A tryptophan on a helix, with a charged arginine right beside it, is the landmark of this site on an HTH HARE-type domain-containing protein. The binder is a nanobody (VHH). All the structures and binding effects described here are computed, not measured, and they may be mistaken.

The target sequence is: MPKSPEPDKQSSKVTERINATALELLEKHPEGLRWSELTSMIMESNPTFHPKTVNGCIWKLINRYSDRVYKPSKGLFKLLKYK

The starting nanobody is: EVQLVESGGGLVQPGGSLRLSCAASGRTGSISNMAWYRQAPGKGRELVAGISSSGSTKYADSVKGRFTISRDNAKNTLYLQMNSLRPEDTAVYYCVAVVLRFPGGDYYDEDMYDYWGQGTLVTVSS

Computed backbone of the complex, before any changes:
């Protein structure tokens, strides 16, 4: 059977799951979460994630989800709907 | 909570040396990454040196070979040995720390550090 020539689906799937977890956590925390809290909670949800990948996703979070996530203060992430 | 208190700043002549210390107190057993940031008058904050929980270090290019970061985990103290000081090193130096249960990442932004000391002034001048 011919192998699909799709891009690195495994890497994209991991990033999508990390981002989804970050957004779910922010949904459950109307007060927001600090960078260190997000990292810890995401890693607790799936310890097989690589910490560098999780940090990279959080670093990009504001730019990727600028319509949903903002930083009300240094290092704090919060959903816009809880503004 | 973690509290950070810097000491060792002061006035020194060009070519001199200073050793900065940062005493951590509170829930210090969870501290994973620490660093020194500095802010010169009229400038933004910049990383001077960082040290990971595994002891891996990073230095700004402007201080390589002159500054040495170290930490004593038993004393919960971070150090910055500053040699061959220059007027351009004049700044407020900040000790910073973060608690991470799964430390890692190459993207340590100043916003990753939850805990900041009040800073210690280093003035390098004749």
């Amino acid at each position: 059977m011919p192998k699909s020539p799709e891009p690195d689906k495994q890497s994209s799937k991991v990033t999508e799951r990390i981002n989804a977890t970050a957004l779910e956590l922010l949904e459950k925390h109307p007060e927001g979460l600090r960078w260190s809290e997000l990292t810890s909670m995401i890693m607790e949800s799936n310890p097989t994630f690589h910490p560098k990948t999780v940090n990279g996703c959080i670093w990009k979070l504001i730019n990727r989800y600028s319509d949903r996530v903002y930083k009300p203060s240094k290092g704090l992430f919060k959903l816009l709907k809880y503004k | 909570e973690v509290q950070l208190v810097e000491s060792g700043g002061g006035l020194v002549q060009p070519g001199g040396s200073l050793r900065l210390s940062c005493a951590a107190s509170g829930r210090t057993g969870s501290i994973s990454n620490m660093a020194w940031y500095r802010q010169a008058p009229g400038k933004g904050r910049e990383l001077v040196a960082g040290i990971s929980s595994s002891g891996s270090t990073k230095y700004a290019d402007s201080v390589k070979g002159r500054f040495t970061i170290s930490r004593d985990n038993a004393k919960n103290t971070l150090y910055l040995q500053m040699n061959s000081l220059r007027p351009e090193d004049t700044a407020v130096y900040y000790c910073v720390a973060v608690v991470l249960r799964f430390p890692g990442g190459d993207y340590y932004d100043e916003d990753m550090y939850d805990y900041w000391g009040q800073g210690t002034l280093v003035t390098v001048s004749s």

Residues are numbered sequentially along each chain, not by an antibody scheme. The landmark is target Trp35, and the nanobody meets it and its neighbours mainly through the long CDR3 loop. Binder Asp109, Asp111 and Met112 lie against Trp35, while binder Leu100, Arg101 and Phe102 follow the target helix from Ser36 to Glu44. Salt bridges join binder Arg101, Asp111 and Asp114 to target Glu44, Lys71 and Arg34, respectively. In the framework, Trp116 rests on target Lys74, with Arg45 placing a like charge nearby. Each mutant is compared with the parent sequence, meaning the best design so far.

What happens if we change the binder's glycine 105 to arginine and aspartate 114 to asparagine? Predicted binding is much weaker. In the parent sequence, Gly105 only grazes target Lys52 and Asn55, whereas Asp114 forms a salt bridge with target Arg34 and a hydrogen bond with Ser36. The mutant cannot be placed reliably on the target. Losing the bridge or bringing a positive charge near Lys52 could be responsible, and this pair cannot separate the two.

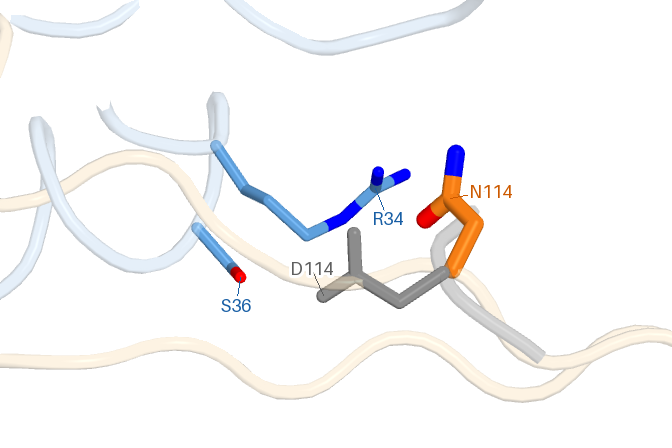
Aspartate 114 to asparagine, overlaid on the parent pose, with the old side chain gray, the new one orange, and target Arg34 and Ser36 blue. Here and below, any dashes link polar atoms that lie close in one sampled model; the text counts only contacts that most of the models share.

How about glutamate 110 to glutamine, which keeps the shape and removes the charge? This replacement is predicted to be damaging. Binder Glu110 makes only glancing contact with target Lys74, and the mutant's pose is uncertain. Opposite charges attract without close packing, so the acid may contribute more than its contact suggests.

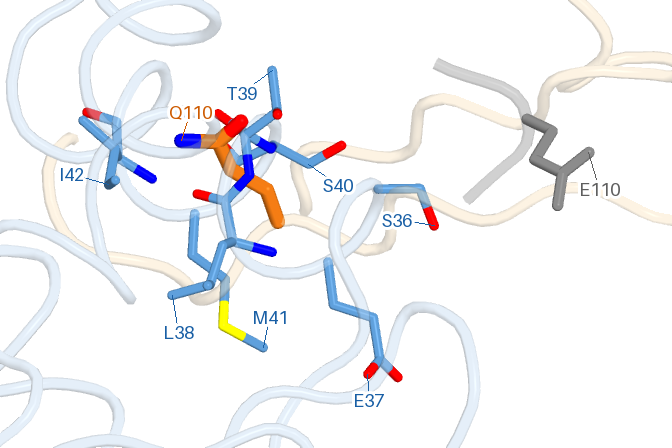
Glutamate 110 to glutamine, overlaid on the parent pose, with target Ser36 through Ile42 drawn.

What does glycine 105 to phenylalanine do? The mutant is predicted to bind more weakly. A large ring replaces a residue that just brushes target Lys52 and Asn55, and no dependable arrangement of the complex emerges. The contacts leave this loss unexplained.

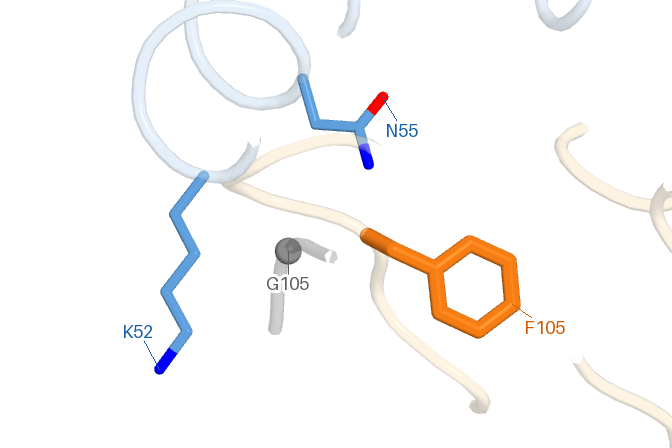
Glycine 105 to phenylalanine, overlaid on the parent pose beside target Lys52 and Asn55.

And proline 103 to leucine, a little earlier in CDR3? By the model, this nanobody is less likely to bind. Binder Pro103 scarcely reaches target Pro51, and where the leucine would sit is unresolved. Because proline restricts the backbone, its role may be to shape the loop for its neighbours.

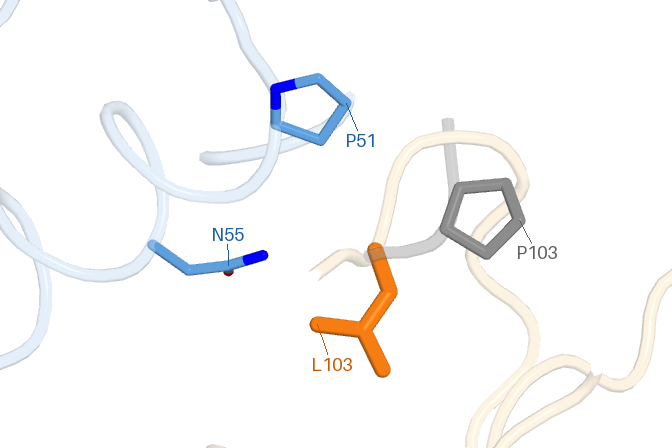
Proline 103 to leucine, near target Pro51 and Asn55.

Suppose we change arginine 101 to valine? Predicted binding is weaker. Binder Arg101 lies across target Ser40 and pairs with Glu44, while the mutant has no trustworthy pose. Valine is short, branched and uncharged, so it probably lacks both the reach and the chemistry for this acidic part of the helix.

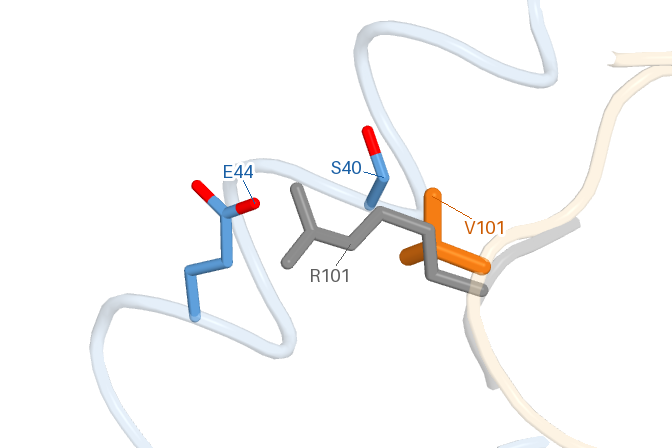
Arginine 101 to valine, with target Ser40 and Glu44.

What follows from tyrosine 107 to serine, which keeps a hydroxyl but drops the ring? The replacement is predicted to be damaging. Binder Tyr107 only skims target Lys52 and Gly56, and the model cannot position the serine mutant with confidence. Such light contacts offer no clear reason for the result.

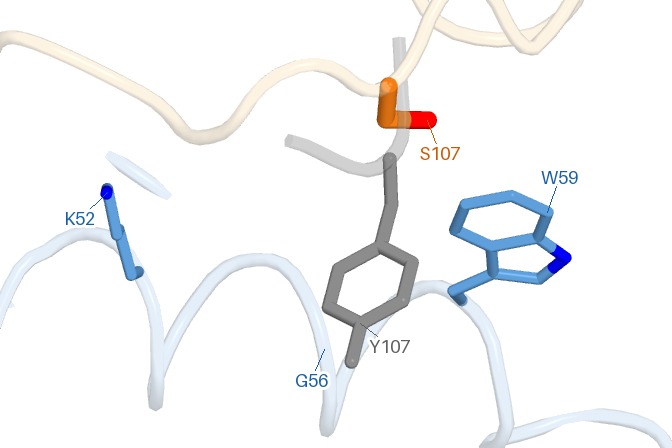
Tyrosine 107 to serine, with target Lys52, Gly56 and Trp59.

What if glycine 105 to phenylalanine comes together with tyrosine 113 to phenylalanine? This mutant is predicted to bind far more tightly, and it becomes the parent sequence. Where glycine offered almost nothing, binder Phe105 now nestles against target Trp35, Pro51, Lys52 and Asn55. Binder Leu100 also reaches Trp35 as Asp111 leaves it, and binder Arg101 adds a salt bridge to target Glu37 and packing against Glu44.

Binder Phe113, like the tyrosine before it, hardly meets target Arg34. Yet phenylalanine at 105 was unfavorable alone, so removing the hydroxyl at 113 makes the difference between those two mutants. Perhaps it lets CDR3 take a shape that delivers the new ring to the target.

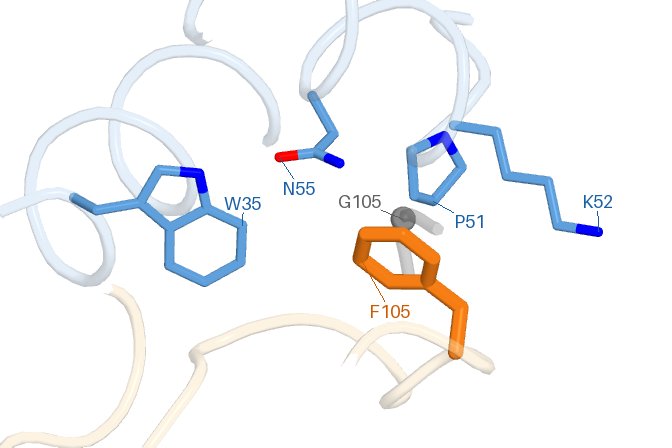
Glycine 105 to phenylalanine, among target Trp35, Pro51, Lys52 and Asn55.

How does this parent sequence respond to serine 54 to aspartate, in CDR2, plus arginine 101 to valine? Predicted binding is much weaker. Binder Ser54 has no lasting contact with the target, but Arg101 now bridges target Glu37 and Glu44 and makes a backbone hydrogen bond with Ser40. The mutant settles into no clear pose. The valine is the likelier cause, having been unfavorable alone, though the aspartate may contribute.

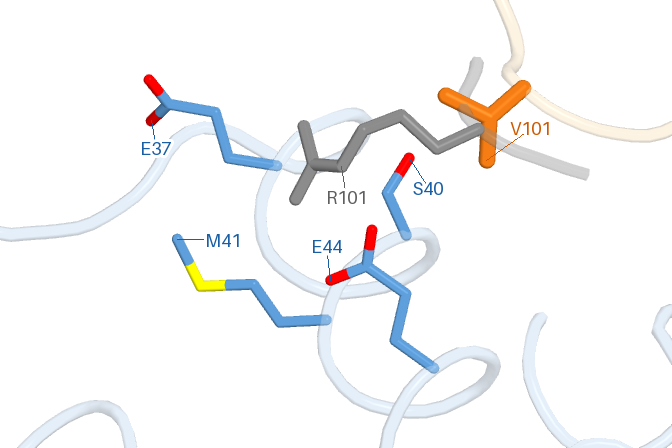
Arginine 101 to valine, facing target Glu37, Ser40, Met41 and Glu44.

What about a larger ring, phenylalanine 105 to tryptophan? The replacement is predicted to be advantageous and is carried forward. Binder Trp105 touches the same target residues, Trp35, Pro51, Lys52 and Asn55, and its broader ring plausibly covers them more fully. Nearby, binder Tyr107 gains hydrogen bonds to target Asn55 and Trp59, and binder Asp111 comes to rest on Trp59, so some of the benefit may be indirect.

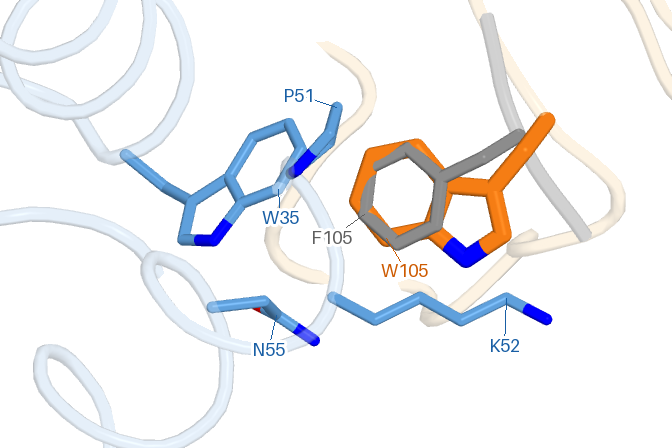
Phenylalanine 105 to tryptophan, with target Trp35, Pro51, Lys52 and Asn55.

Where does arginine 101 to valine lead when paired with phenylalanine 102 to glutamine? The model makes this mutant far less likely to bind. In the parent sequence, binder Phe102 sits on a patch formed by target Thr39, Ser40, Met43 and Pro51, next to the salt bridges of binder Arg101. No reliable complex is predicted for the mutant. Removing the charge and making its neighbour polar probably loosens the hold on the helix, in unknown shares.

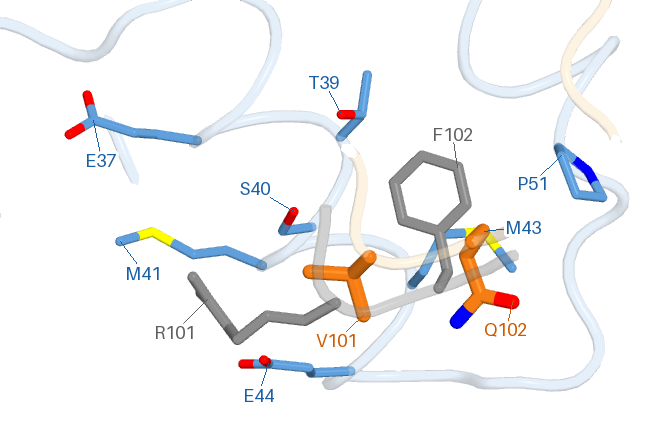
Arginine 101 to valine and phenylalanine 102 to glutamine, with target residues including Glu37, Thr39, Met43, Glu44 and Pro51.

What does aspartate 114 to asparagine do by itself? It is predicted to be severely damaging. Binder Asp114 lies against target Arg34, pairs with its charge and hydrogen-bonds to Ser36, and with asparagine the pose becomes doubtful. Since asparagine is nearly the same size and can still form hydrogen bonds, the negative charge appears to be what matters.

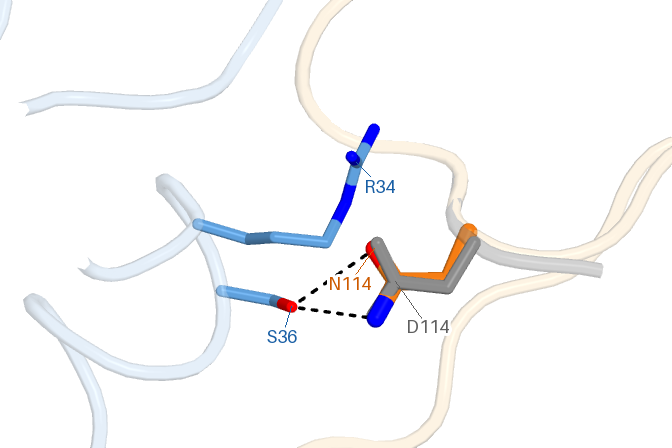
Aspartate 114 to asparagine, beside target Arg34 and Ser36.

And if we change leucine 100 to glycine? The nanobody is predicted to bind far more weakly. Binder Leu100 presses against target Trp35 and Ser36, whereas the mutant finds no convincing placement. Glycine removes that nonpolar surface and also frees the backbone, and either effect could unsettle the loop.

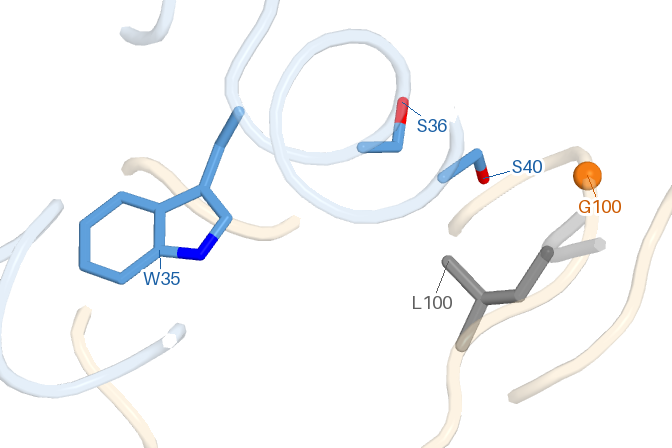
Leucine 100 to glycine, with target Trp35, Ser36 and Ser40.

What should we expect from phenylalanine 102 to tyrosine with glutamate 110 to leucine? Predicted binding is much weaker, and the mutant's pose is undetermined. Tyrosine would bring a hydroxyl to the largely nonpolar contact with target Met43 and Pro51. Leucine removes the salt bridge that binder Glu110 makes with target Lys74 in this parent sequence. Both are plausible costs, but neither is isolated here.

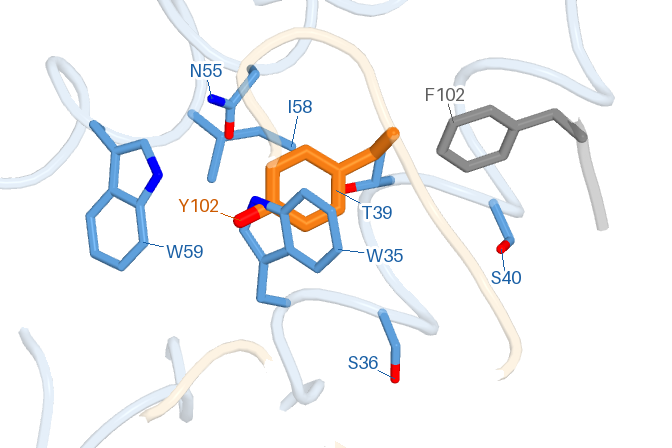
Phenylalanine 102 to tyrosine, overlaid on the parent pose, with target residues including Trp35, Thr39, Ser40 and Asn55.

Does it matter if we lengthen an acid by one carbon, aspartate 111 to glutamate? Predicted binding is stronger, and this mutant takes over as the parent sequence. Binder Glu111 keeps the salt bridge to target Lys71 and still lies against Trp59 and Lys74. Where aspartate simply rested on target Gly75, glutamate hydrogen-bonds to its backbone. The extra reach seems to fit the same charge more closely into this basic loop.

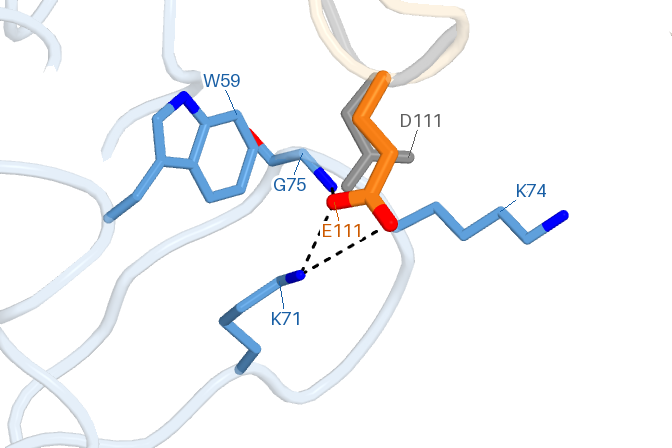
Aspartate 111 to glutamate, with target Trp59, Lys71, Lys74 and Gly75.

How does phenylalanine 102 to threonine fare? This replacement is predicted to be highly damaging. The ring spanned target Thr39, Ser40, Met43 and Pro51, but threonine retains only Met43. Binder Trp105 picks up target Thr39 and Val54 while losing Lys52. Binder Arg101 also loses its bridge to target Glu37, and binder Glu111 its bond to target Gly75. The ring therefore seems both to fill its own patch and to keep the rest of CDR3 aligned.

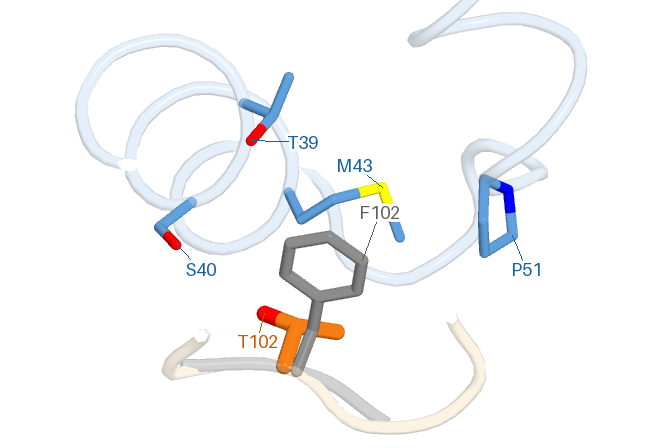
Phenylalanine 102 to threonine, with target Thr39, Ser40, Met43 and Pro51.

What of phenylalanine 102 to arginine, together with aspartate 109 to alanine? By the model, the mutant is much less likely to bind, and its position on the target is unclear. Binder Asp109 by now only brushes target Trp59, so suspicion falls on trading the well-seated Phe102 ring for a flexible, charged chain. A cost from the alanine cannot be excluded.

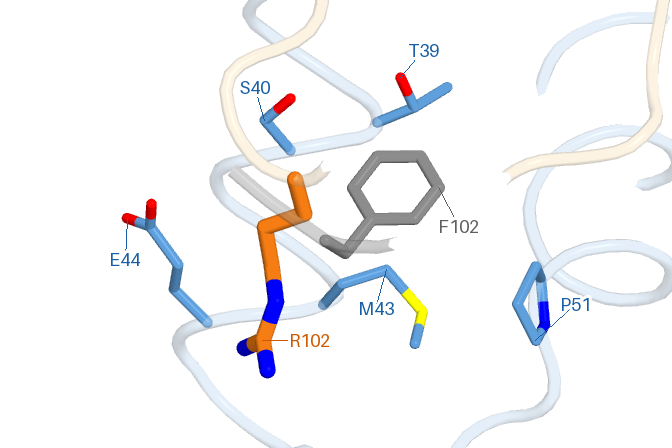
Phenylalanine 102 to arginine, with target Thr39, Ser40, Met43, Glu44 and Pro51.

Suppose we rearrange the charges, with arginine 101 to glutamate and tyrosine 107 to arginine? The pair is predicted to bind far more weakly. Binder Glu101 puts a negative charge near target Glu44, where arginine had bridged both Glu37 and Glu44. Binder Arg107 merely grazes target Asn55 and Trp59, giving up tyrosine's packing on Trp35 and Asn55 and its hydrogen bond to Trp59. A new salt bridge from binder Asp106 to target Lys52 does not compensate. Repulsion at 101 would fit the earlier results, although both replacements may contribute.

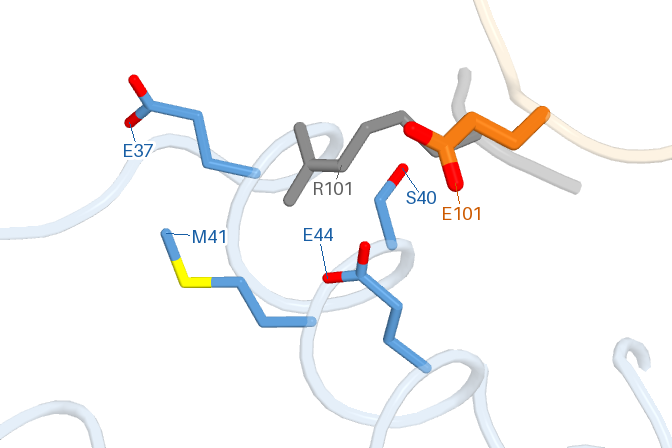
Arginine 101 to glutamate, with target Glu37, Ser40, Met41 and Glu44.

What happens with tyrosine 107 to aspartate alone? It is predicted to be tolerated, with essentially no change, and the parent sequence stays as it is. Binder Asp107 keeps none of tyrosine's contacts with target Trp35, Asn55 and Trp59, so those appear dispensable here. The contacts do not explain why serine was unfavorable in the starting loop while aspartate is neutral in this one.

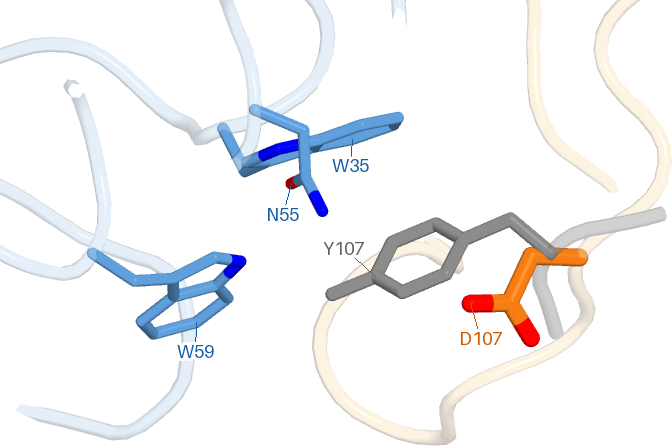
Tyrosine 107 to aspartate, with target Trp35, Asn55 and Trp59.

And what does restoring a hydroxyl do, with phenylalanine 113 to tyrosine? Predicted binding is far weaker. Either ring makes only faint contact with target Arg34. Elsewhere, binder Glu111 trades packing on target Trp59 for Gly75, and framework Arg45 comes near the like charge of target Lys74. Direct contacts cannot account for so large an effect, which again suggests that position 113 influences how the loop sits.

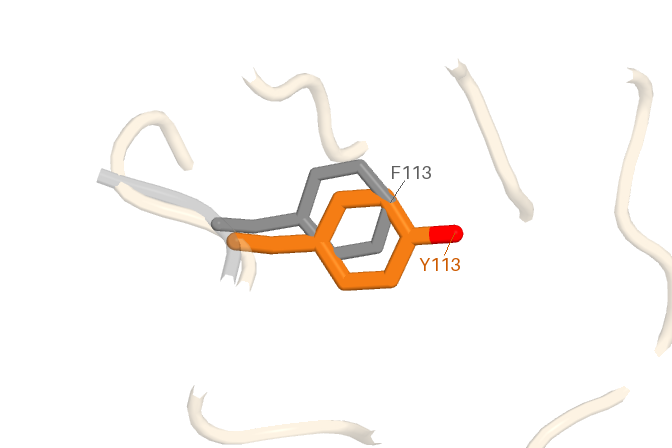
Phenylalanine 113 to tyrosine, with no target residue close enough to be drawn.

The best design overall carries glycine 105 to tryptophan, aspartate 111 to glutamate and tyrosine 113 to phenylalanine. It is predicted to bind far more tightly than the start, and its interface is modelled with confidence.

Its sequence is: EVQLVESGGGLVQPGGSLRLSCAASGRTGSISNMAWYRQAPGKGRELVAGISSSGSTKYADSVKGRFTISRDNAKNTLYLQMNSLRPEDTAVYYCVAVVLRFPGWDYYDEEMFDYWGQGTLVTVSS

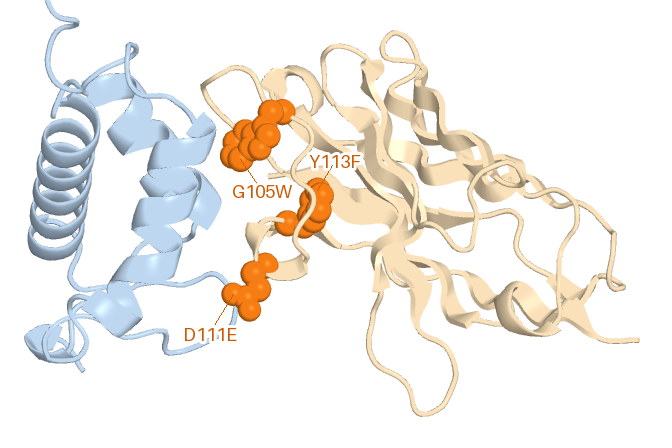
The whole final complex, with the target pale blue, the binder pale orange and the side chains that differ from the start as orange spheres.

What, then, does this target want from a binder? The predictions favor a CDR3 that lays large nonpolar side chains over the helices. Binder Leu100 and Trp105 cover target Trp35, joined by the untested Met112, and binder Phe102 fills the patch around target Met43 and Pro51. Around these, they favor complementary charges: arginine at 101 for target Glu37 and Glu44, aspartate at 114 for target Arg34, and glutamates at 110 and 111 for target Lys74 and Lys71. They also favor phenylalanine over tyrosine at 113 alongside the ring at 105, even though 113 hardly touches the target.

The predictions argue against shrinking binder positions 100 or 102, removing the charges at 101, 110 or 114, and exchanging Pro103 for leucine. Position 107 appears more forgiving in the final loop, so each replacement is best judged in the sequence that will carry it.